Binder variants against the chi subunit of DNA polymerase III

An arginine projecting from a target helix is the most distinctive residue of this site, meeting the starting binder through a salt bridge, a backbone hydrogen bond and nonpolar packing at once. The target is the chi subunit of DNA polymerase III from Acidithiobacillus, and the binder is a helical minibinder of 67 residues. Every structure and outcome here is a computational prediction, and none comes from an assay.

Target sequence: MPVASFYTLPPTLLTAHEQRRGMCRVIAKVWQVMGEADILCPDTEAGQTLDDLLWTFQAGAFVPHARGAGEPVRIHENGAWPLQGKALVLCGLDKLPAPLPPCERLIDFIPVAEQLRGFARERYRQLKNAGFTMQVHPLEA

Starting binder: MSQKEMDAMQAMIDYNIRTGLPELAIEVADNLLAEPGLTEADRQRLIELKYMAEKALKEEQAAARNN

The two are predicted to dock like this:
């Protein structure tokens, strides 16, 4: 029974950088709970930014990650999906991948910007209609 | 669930109502209303939030019909 967890970015995260740091904290939690994760980014720039930030976002946090294969947390760009089927994290995608890869848990974010929230609304609706158990959380500091 | 966590959930529901996600807010409010051990104050606030979300959803649906 797959679960989709949406994390609401609070409006107090004023910059894209602050928002990405918040996402890194959620990714770290996913690693601690699940032991691995596949992160889907929309392009190489987004993947590189996330890759760099996961090393530095929080002192003492350790998230073994790489772009591509080779580590338990894997950053995927441009639609290459060699997925392990445990945790799928959507970072910056407007639309769900089609077809949706199988996963036990899907983690998504509700962004601050109004137009991007419209895309998140559609992703939520599609996952619910696809039979996911839906959860929504505040993204905390 | 601590009171701090409940307060954060209620604030998130309110924010999502005001920013165009009333359907999601209704679902979250319903899930919380089903939790055991809910204080009367929290129950009342969640009922209010759900009502606000349902009203926002109806207004959104009415606007979509007129387009």

That arginine is target R121. It pairs with E60 on binder helix 3, bonds to the backbone of binder loop residue G20 and lies against the adjacent L21. Binder helix 1 runs past target strand residues T8 and V136 to P138, then reaches R117 on the target helix. Binder helix 2 covers target I110, Y124 and V136. Each variant is made from the incumbent, the best design so far, and compared with it.

The change E23->D, on binder helix 2, ranks higher than the start and becomes the incumbent. The glutamate only grazes target R121, whereas the aspartate rests against it and forms salt bridges with R121 and R125. The shorter side chain probably holds its charge in a better place between these arginines. Binder N16 gives up its hydrogen bond to target T8, apparently a tolerable cost.

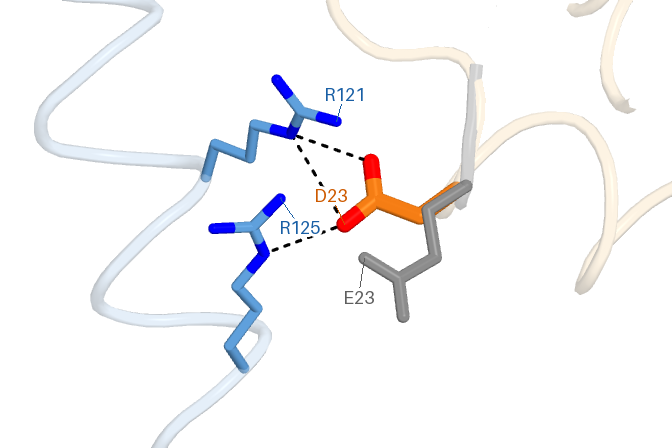
E23->D beside target R121 and R125, with the old side chain gray, the new one orange and target residues blue. Each close-up shows one of several predicted models, with close polar atoms joined by dashes; the text follows the consensus of the predictions, so the two can differ.

With M12->T on helix 1, the variant is far inferior by the score. The methionine spreads across target T8, V136, H137 and P138, and with threonine the binder cannot be placed reliably. A short, branched side chain probably lacks the reach to cover this strand surface.

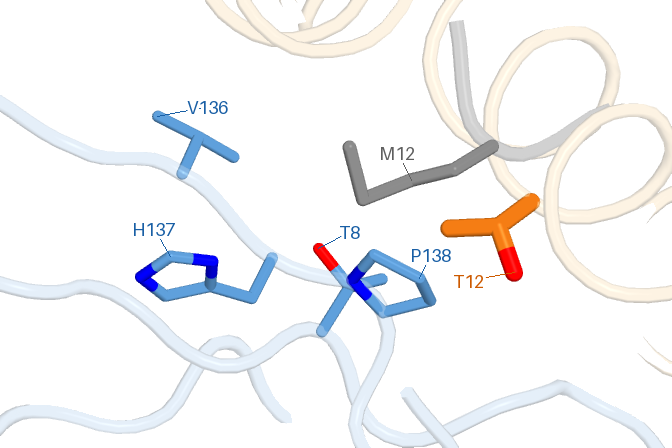
M12->T with target T8, V136, H137 and P138.

A41->E, on helix 3, ranks about level with the incumbent and is not kept. Neither alanine nor glutamate makes lasting contact with the target, which likely explains why the added charge matters so little.

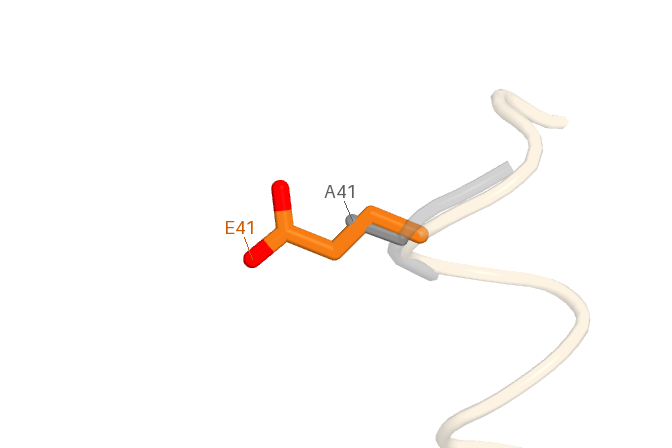
A41->E, with no target residue near enough to draw.

The variant combining M9->V on helix 1 and L24->I on helix 2 is expected to be a weaker binder. Valine loses the methionine's contact with target P138, while isoleucine meets target I110 and Y124 as leucine does. Binder M12 comes away from target V136 and H137, and binder Y15 from target T8. New hydrogen bonds to target T8 and the V112 backbone, and packing on E114, do not appear to compensate. A loosened hold on the strands is plausible, but neither change can be blamed alone.

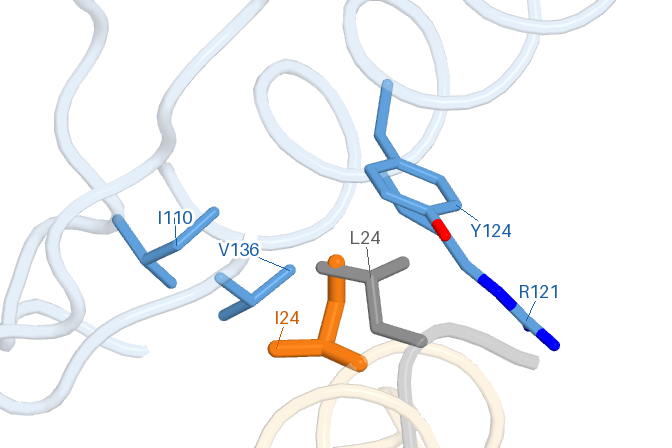
L24->I among target I110, R121, Y124 and V136.

Y15->Q, on helix 1, ranks far lower. The tyrosine lies against target T8, P11 and R117 and hydrogen bonds to R117. Glutamine still touches P11 and finds the backbone of target L9, but leaves T8 and the arginine. A flexible amide seems a poor substitute for a broad ring with a polar tip.

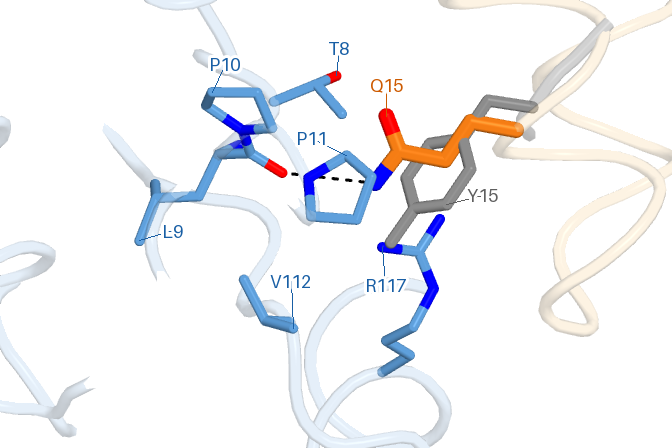
Y15->Q near target T8, L9, P11 and R117.

M9->Y is superior by the score and joins D23 in the incumbent. Where methionine touches only target P138, tyrosine packs against both H137 and P138 and hydrogen bonds to the histidine. Aromatic rings sit well against proline and histidine, so the gain probably reflects broader packing together with the polar contact.

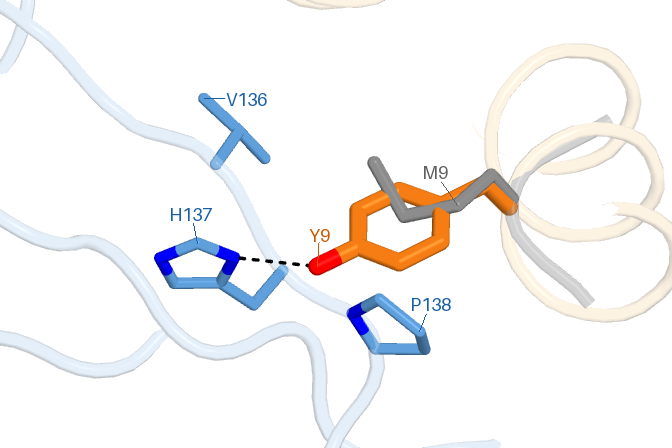
M9->Y beside target V136, H137 and P138.

Together, Y15->F and T19->I on helix 1 give what is expected to be a much weaker binder. In the incumbent, both side chains rest on target R117 and hydrogen bond to it. The replacements carry no hydroxyl, and no dependable bound arrangement emerges. Depriving the arginine of polar partners is a likely cause, though the share of each change is unknown.

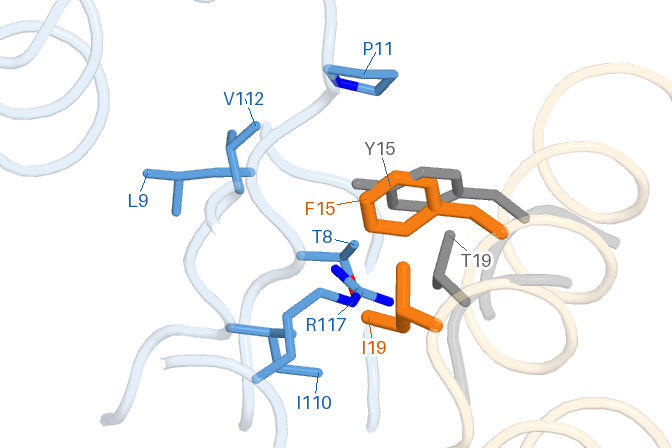
Y15->F and T19->I laid onto the earlier design's pose, near target T8, P11, I110 and R117.

The variant with D23->F ranks far below the incumbent. Phenylalanine lies against target R121 and Y124 but cannot replace the salt bridges to R121 and R125. Packing also lapses between binder Y9, L21 and E27 and their respective target partners H137, I110 and M134. This basic patch appears to favor negative charge over added nonpolar surface.

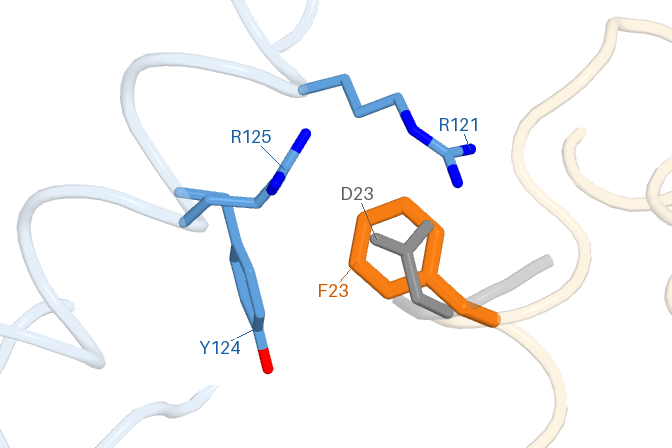
D23->F with target R121, Y124 and R125.

By the score, Y15->L is far inferior. The model cannot settle on a placement, so there are no new contacts to compare with those of tyrosine on target T8, P11 and R117. Taken with the glutamine variant, this suggests that neither hydrophobicity nor polarity alone is enough here.

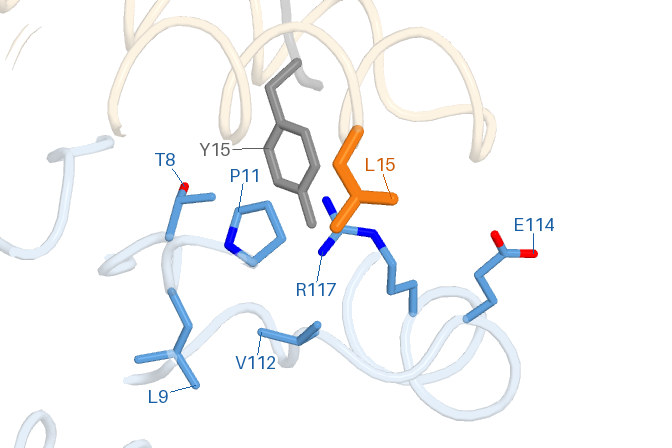
Y15->L near target T8, P11, V112 and R117.

L24->F is expected to make a much weaker binder. Leucine nestles among target I110, Y124 and V136, and the phenylalanine variant has no trustworthy docked structure. The patch is hydrophobic, but a rigid ring may be too large or the wrong shape for it.

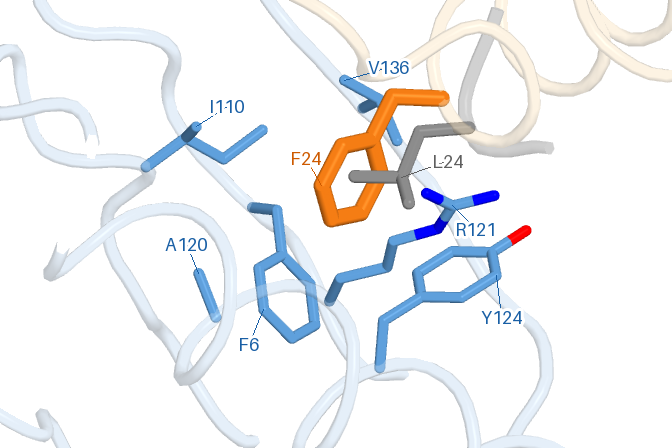
L24->F among target F6, I110, Y124 and V136.

E60->Q, on helix 3, ranks far lower. Glutamate forms a salt bridge with target R121, and with glutamine the binder's position becomes uncertain. Since these side chains are nearly the same size, the lost charge is the likeliest explanation, even with binder D23 still available to the arginine.

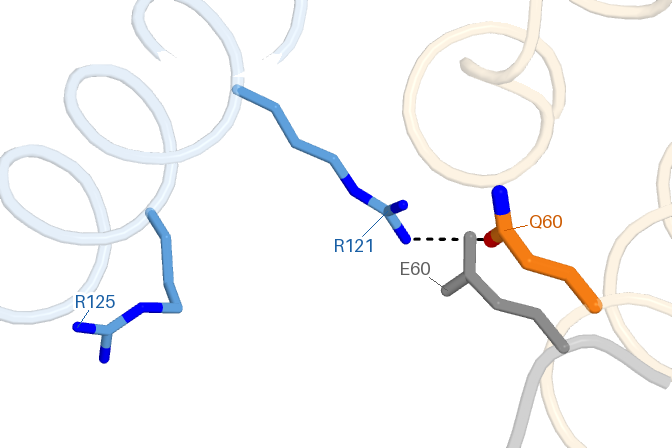
E60->Q near target R121 and R125.

In the loop after helix 1, G20->Q is far inferior by the score. The backbone hydrogen bond to target R121 survives and glutamine adds a bond to target E114, so the contacts do not explain the drop. The turn may need a backbone conformation that glycine adopts easily and other residues adopt with strain.

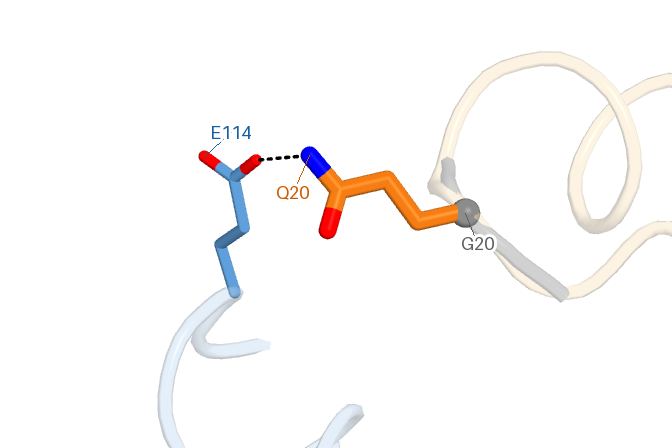
G20->Q beside target E114.

Y9->Q ranks lower, and tyrosine stays. Glutamine keeps contact with target P138 but neither packs against H137 nor bonds to it. Of the residues tried at binder position 9, only tyrosine engages that histidine, which supports reading this contact as the source of its advantage.

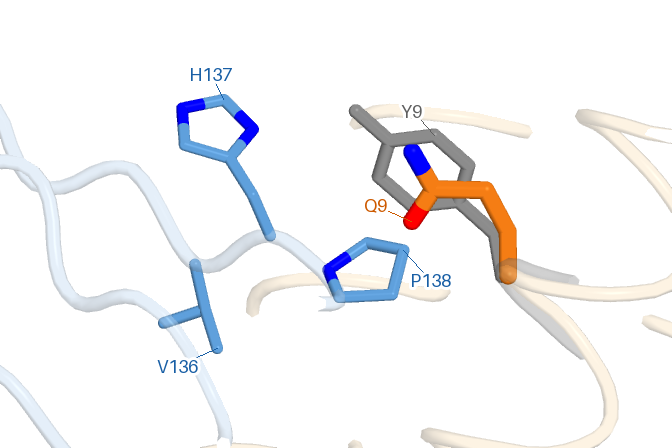
Y9->Q with target V136, H137 and P138.

Pairing Y15->W with E60->Q yields a variant expected to bind much more weakly. Tryptophan retains target P11 but loses T8 and R117, and glutamine only brushes target R121. Binder D23 loses its packing on R121 and its bridge to R125, and binder L24 leaves target I110, although binder A8 gains target P138. E60->Q causes a large drop on its own, so the cost of tryptophan cannot be read separately.

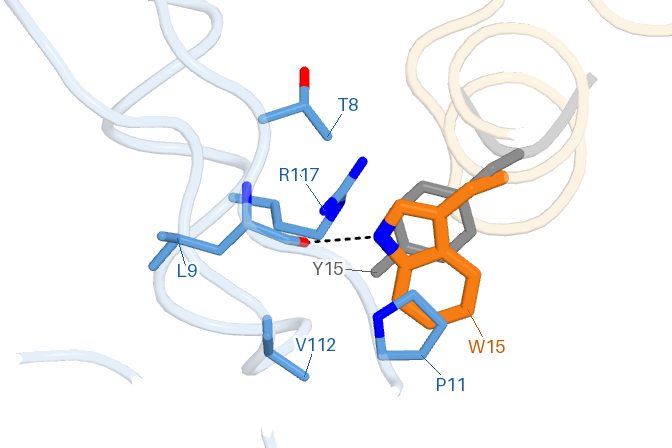
Y15->W near target T8, P11, V112 and R117.

V28->T, on helix 2, ranks higher and is carried forward with Y9 and D23. Valine packs against target V136, while the similarly shaped threonine hardly reaches it. The contacts do not account for the improvement. One possibility is that a hydroxyl is more comfortable than a methyl group at a partly exposed edge of the interface.

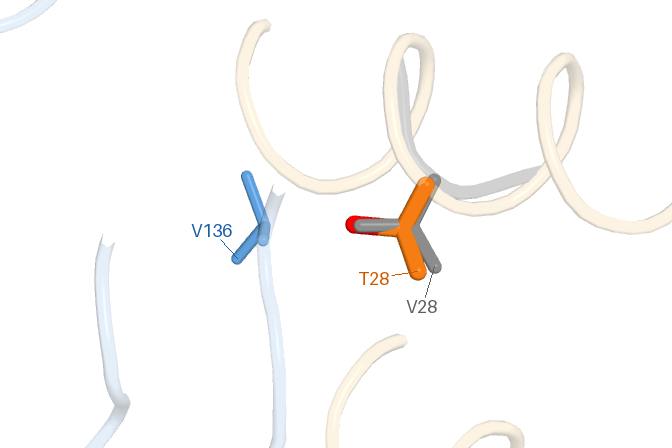
V28->T beside target V136.

The variant carrying N16->S on helix 1 and L24->Y is far inferior by the score. In the incumbent, asparagine hydrogen bonds to target R117 and leucine covers target I110, Y124 and V136; the variant gives no reliable complex. Serine may be too short, and tyrosine may crowd the patch as phenylalanine seems to, but the effects are not separated.

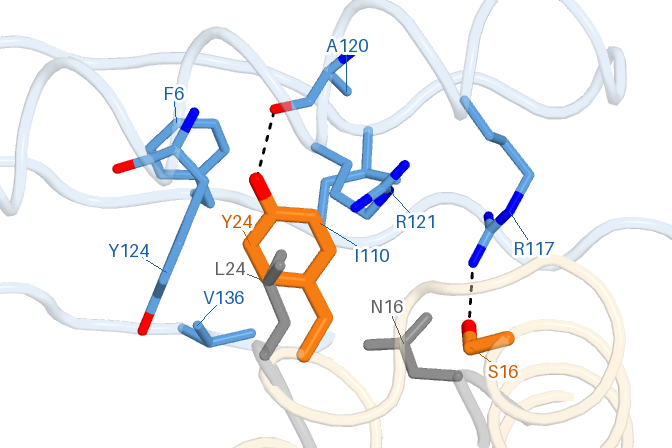
N16->S and L24->Y with target I110, R117, Y124 and V136.

With L24->I and E27->D, both on helix 2, the design is expected to be a stronger binder and becomes the incumbent. Isoleucine keeps target I110, Y124 and V136 and adds R121. Aspartate preserves the hydrogen bond and packing with target Y124 and the salt bridge to K128, while letting go of M134. Binder T28 now rests on target V136, though binder T19 loses packing on R117 and binder D23 its bridge to R125. Helix 2 may sit more snugly overall. The credit belongs to the pair, since L24->I is not tested alone and also appears in the lower-ranking variant with M9->V.

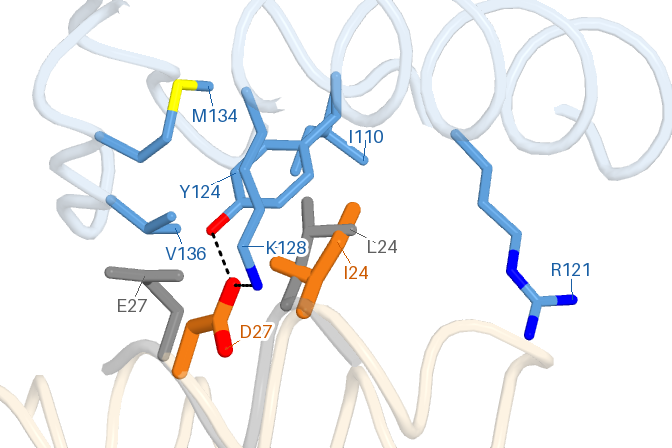
L24->I and E27->D among target I110, R121, Y124, K128, M134 and V136.

N16->D combined with D23->R ranks far lower. Binder D16 turns a hydrogen bond with target R117 into a salt bridge, but binder R23 loses the bridge to target R121 and lies on Y124, close to the positive charge of K128. The whole binder shifts, bringing its E5 near target E140 and pulling its Y9 off H137 and its M12 off V136, with new contacts at target P10 and V112. Charge reversal at position 23 is a plausible cause, consistent with D23->F, although D16 may contribute.

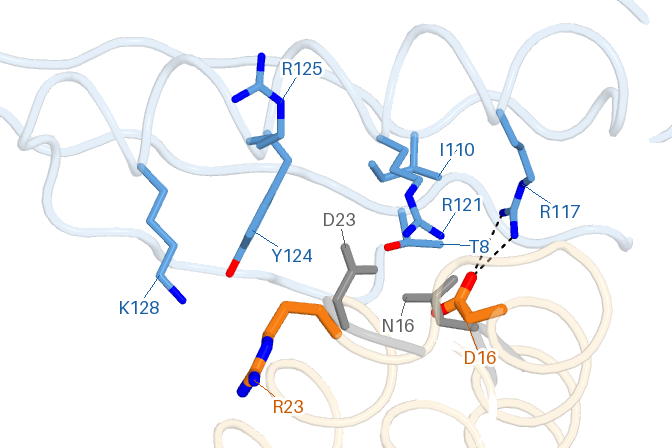
N16->D and D23->R near target R117, R121, Y124, R125 and K128.

M12->H is inferior by the score, and methionine is retained. Histidine touches the same target residues, T8, V136, H137 and P138, and adds a hydrogen bond to T8, while binder D23 regains its bridge to target R125. These contacts leave the decline unexplained. Burying a polar ring may cost more than the new bond repays, which would fit the poor showing of polar threonine here.

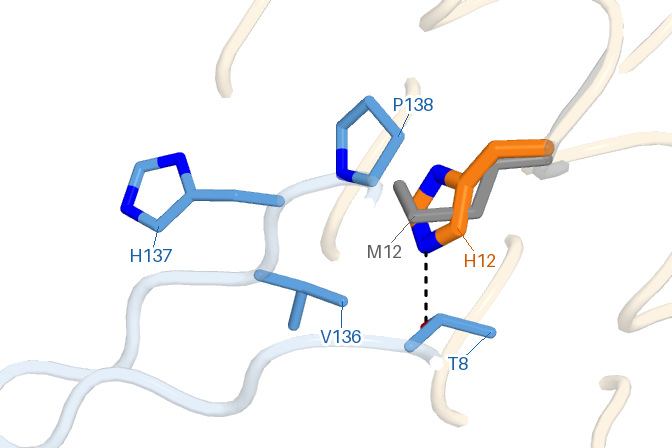
M12->H with target T8, V136, H137 and P138.

The best design overall carries M9->Y, E23->D, L24->I, E27->D and V28->T. It ranks far higher than the start, and its interface is predicted with confidence.

Final binder: MSQKEMDAYQAMIDYNIRTGLPDIAIDTADNLLAEPGLTEADRQRLIELKYMAEKALKEEQAAARNN

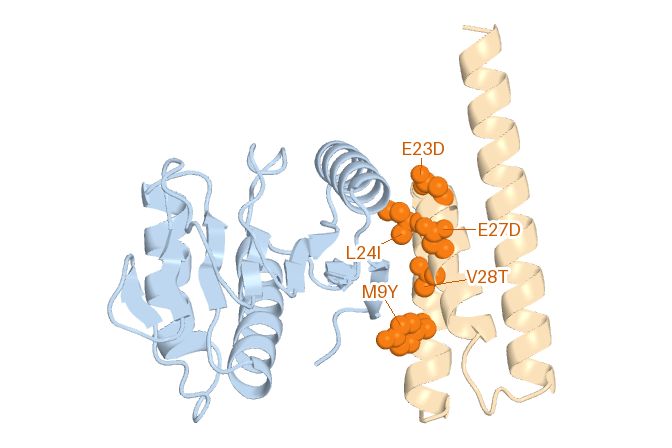
The final complex, with the target pale blue, the binder pale orange and side chains that differ from the start as orange spheres.

The predictions favor a binder that answers the target's basic helix with acidic side chains: D23 and E60 for target R121, and an acid at position 27 for target K128 and Y124. Around target R117 they favor the binder's Y15, with its ring and hydroxyl, alongside the hydrogen bonding N16 and T19, which are varied only in combination. Glycine is preferred at position 20 in the adjoining loop.

Over the target strands, the favored binder residues are tyrosine at 9 for H137 and P138, and flexible, nonpolar methionine at 12. Position 24 suits an aliphatic side chain against target I110, Y124 and V136, with isoleucine ranking best when paired with D27. Threonine is preferred to valine at 28, and binder N31 bonds to the backbone of target M134. The predictions argue against removing the negative charge at 23 or 60, placing a ring at 24 or a polar residue at 12, and replacing Y15 or G20, even when the replacement offers a new hydrogen bond.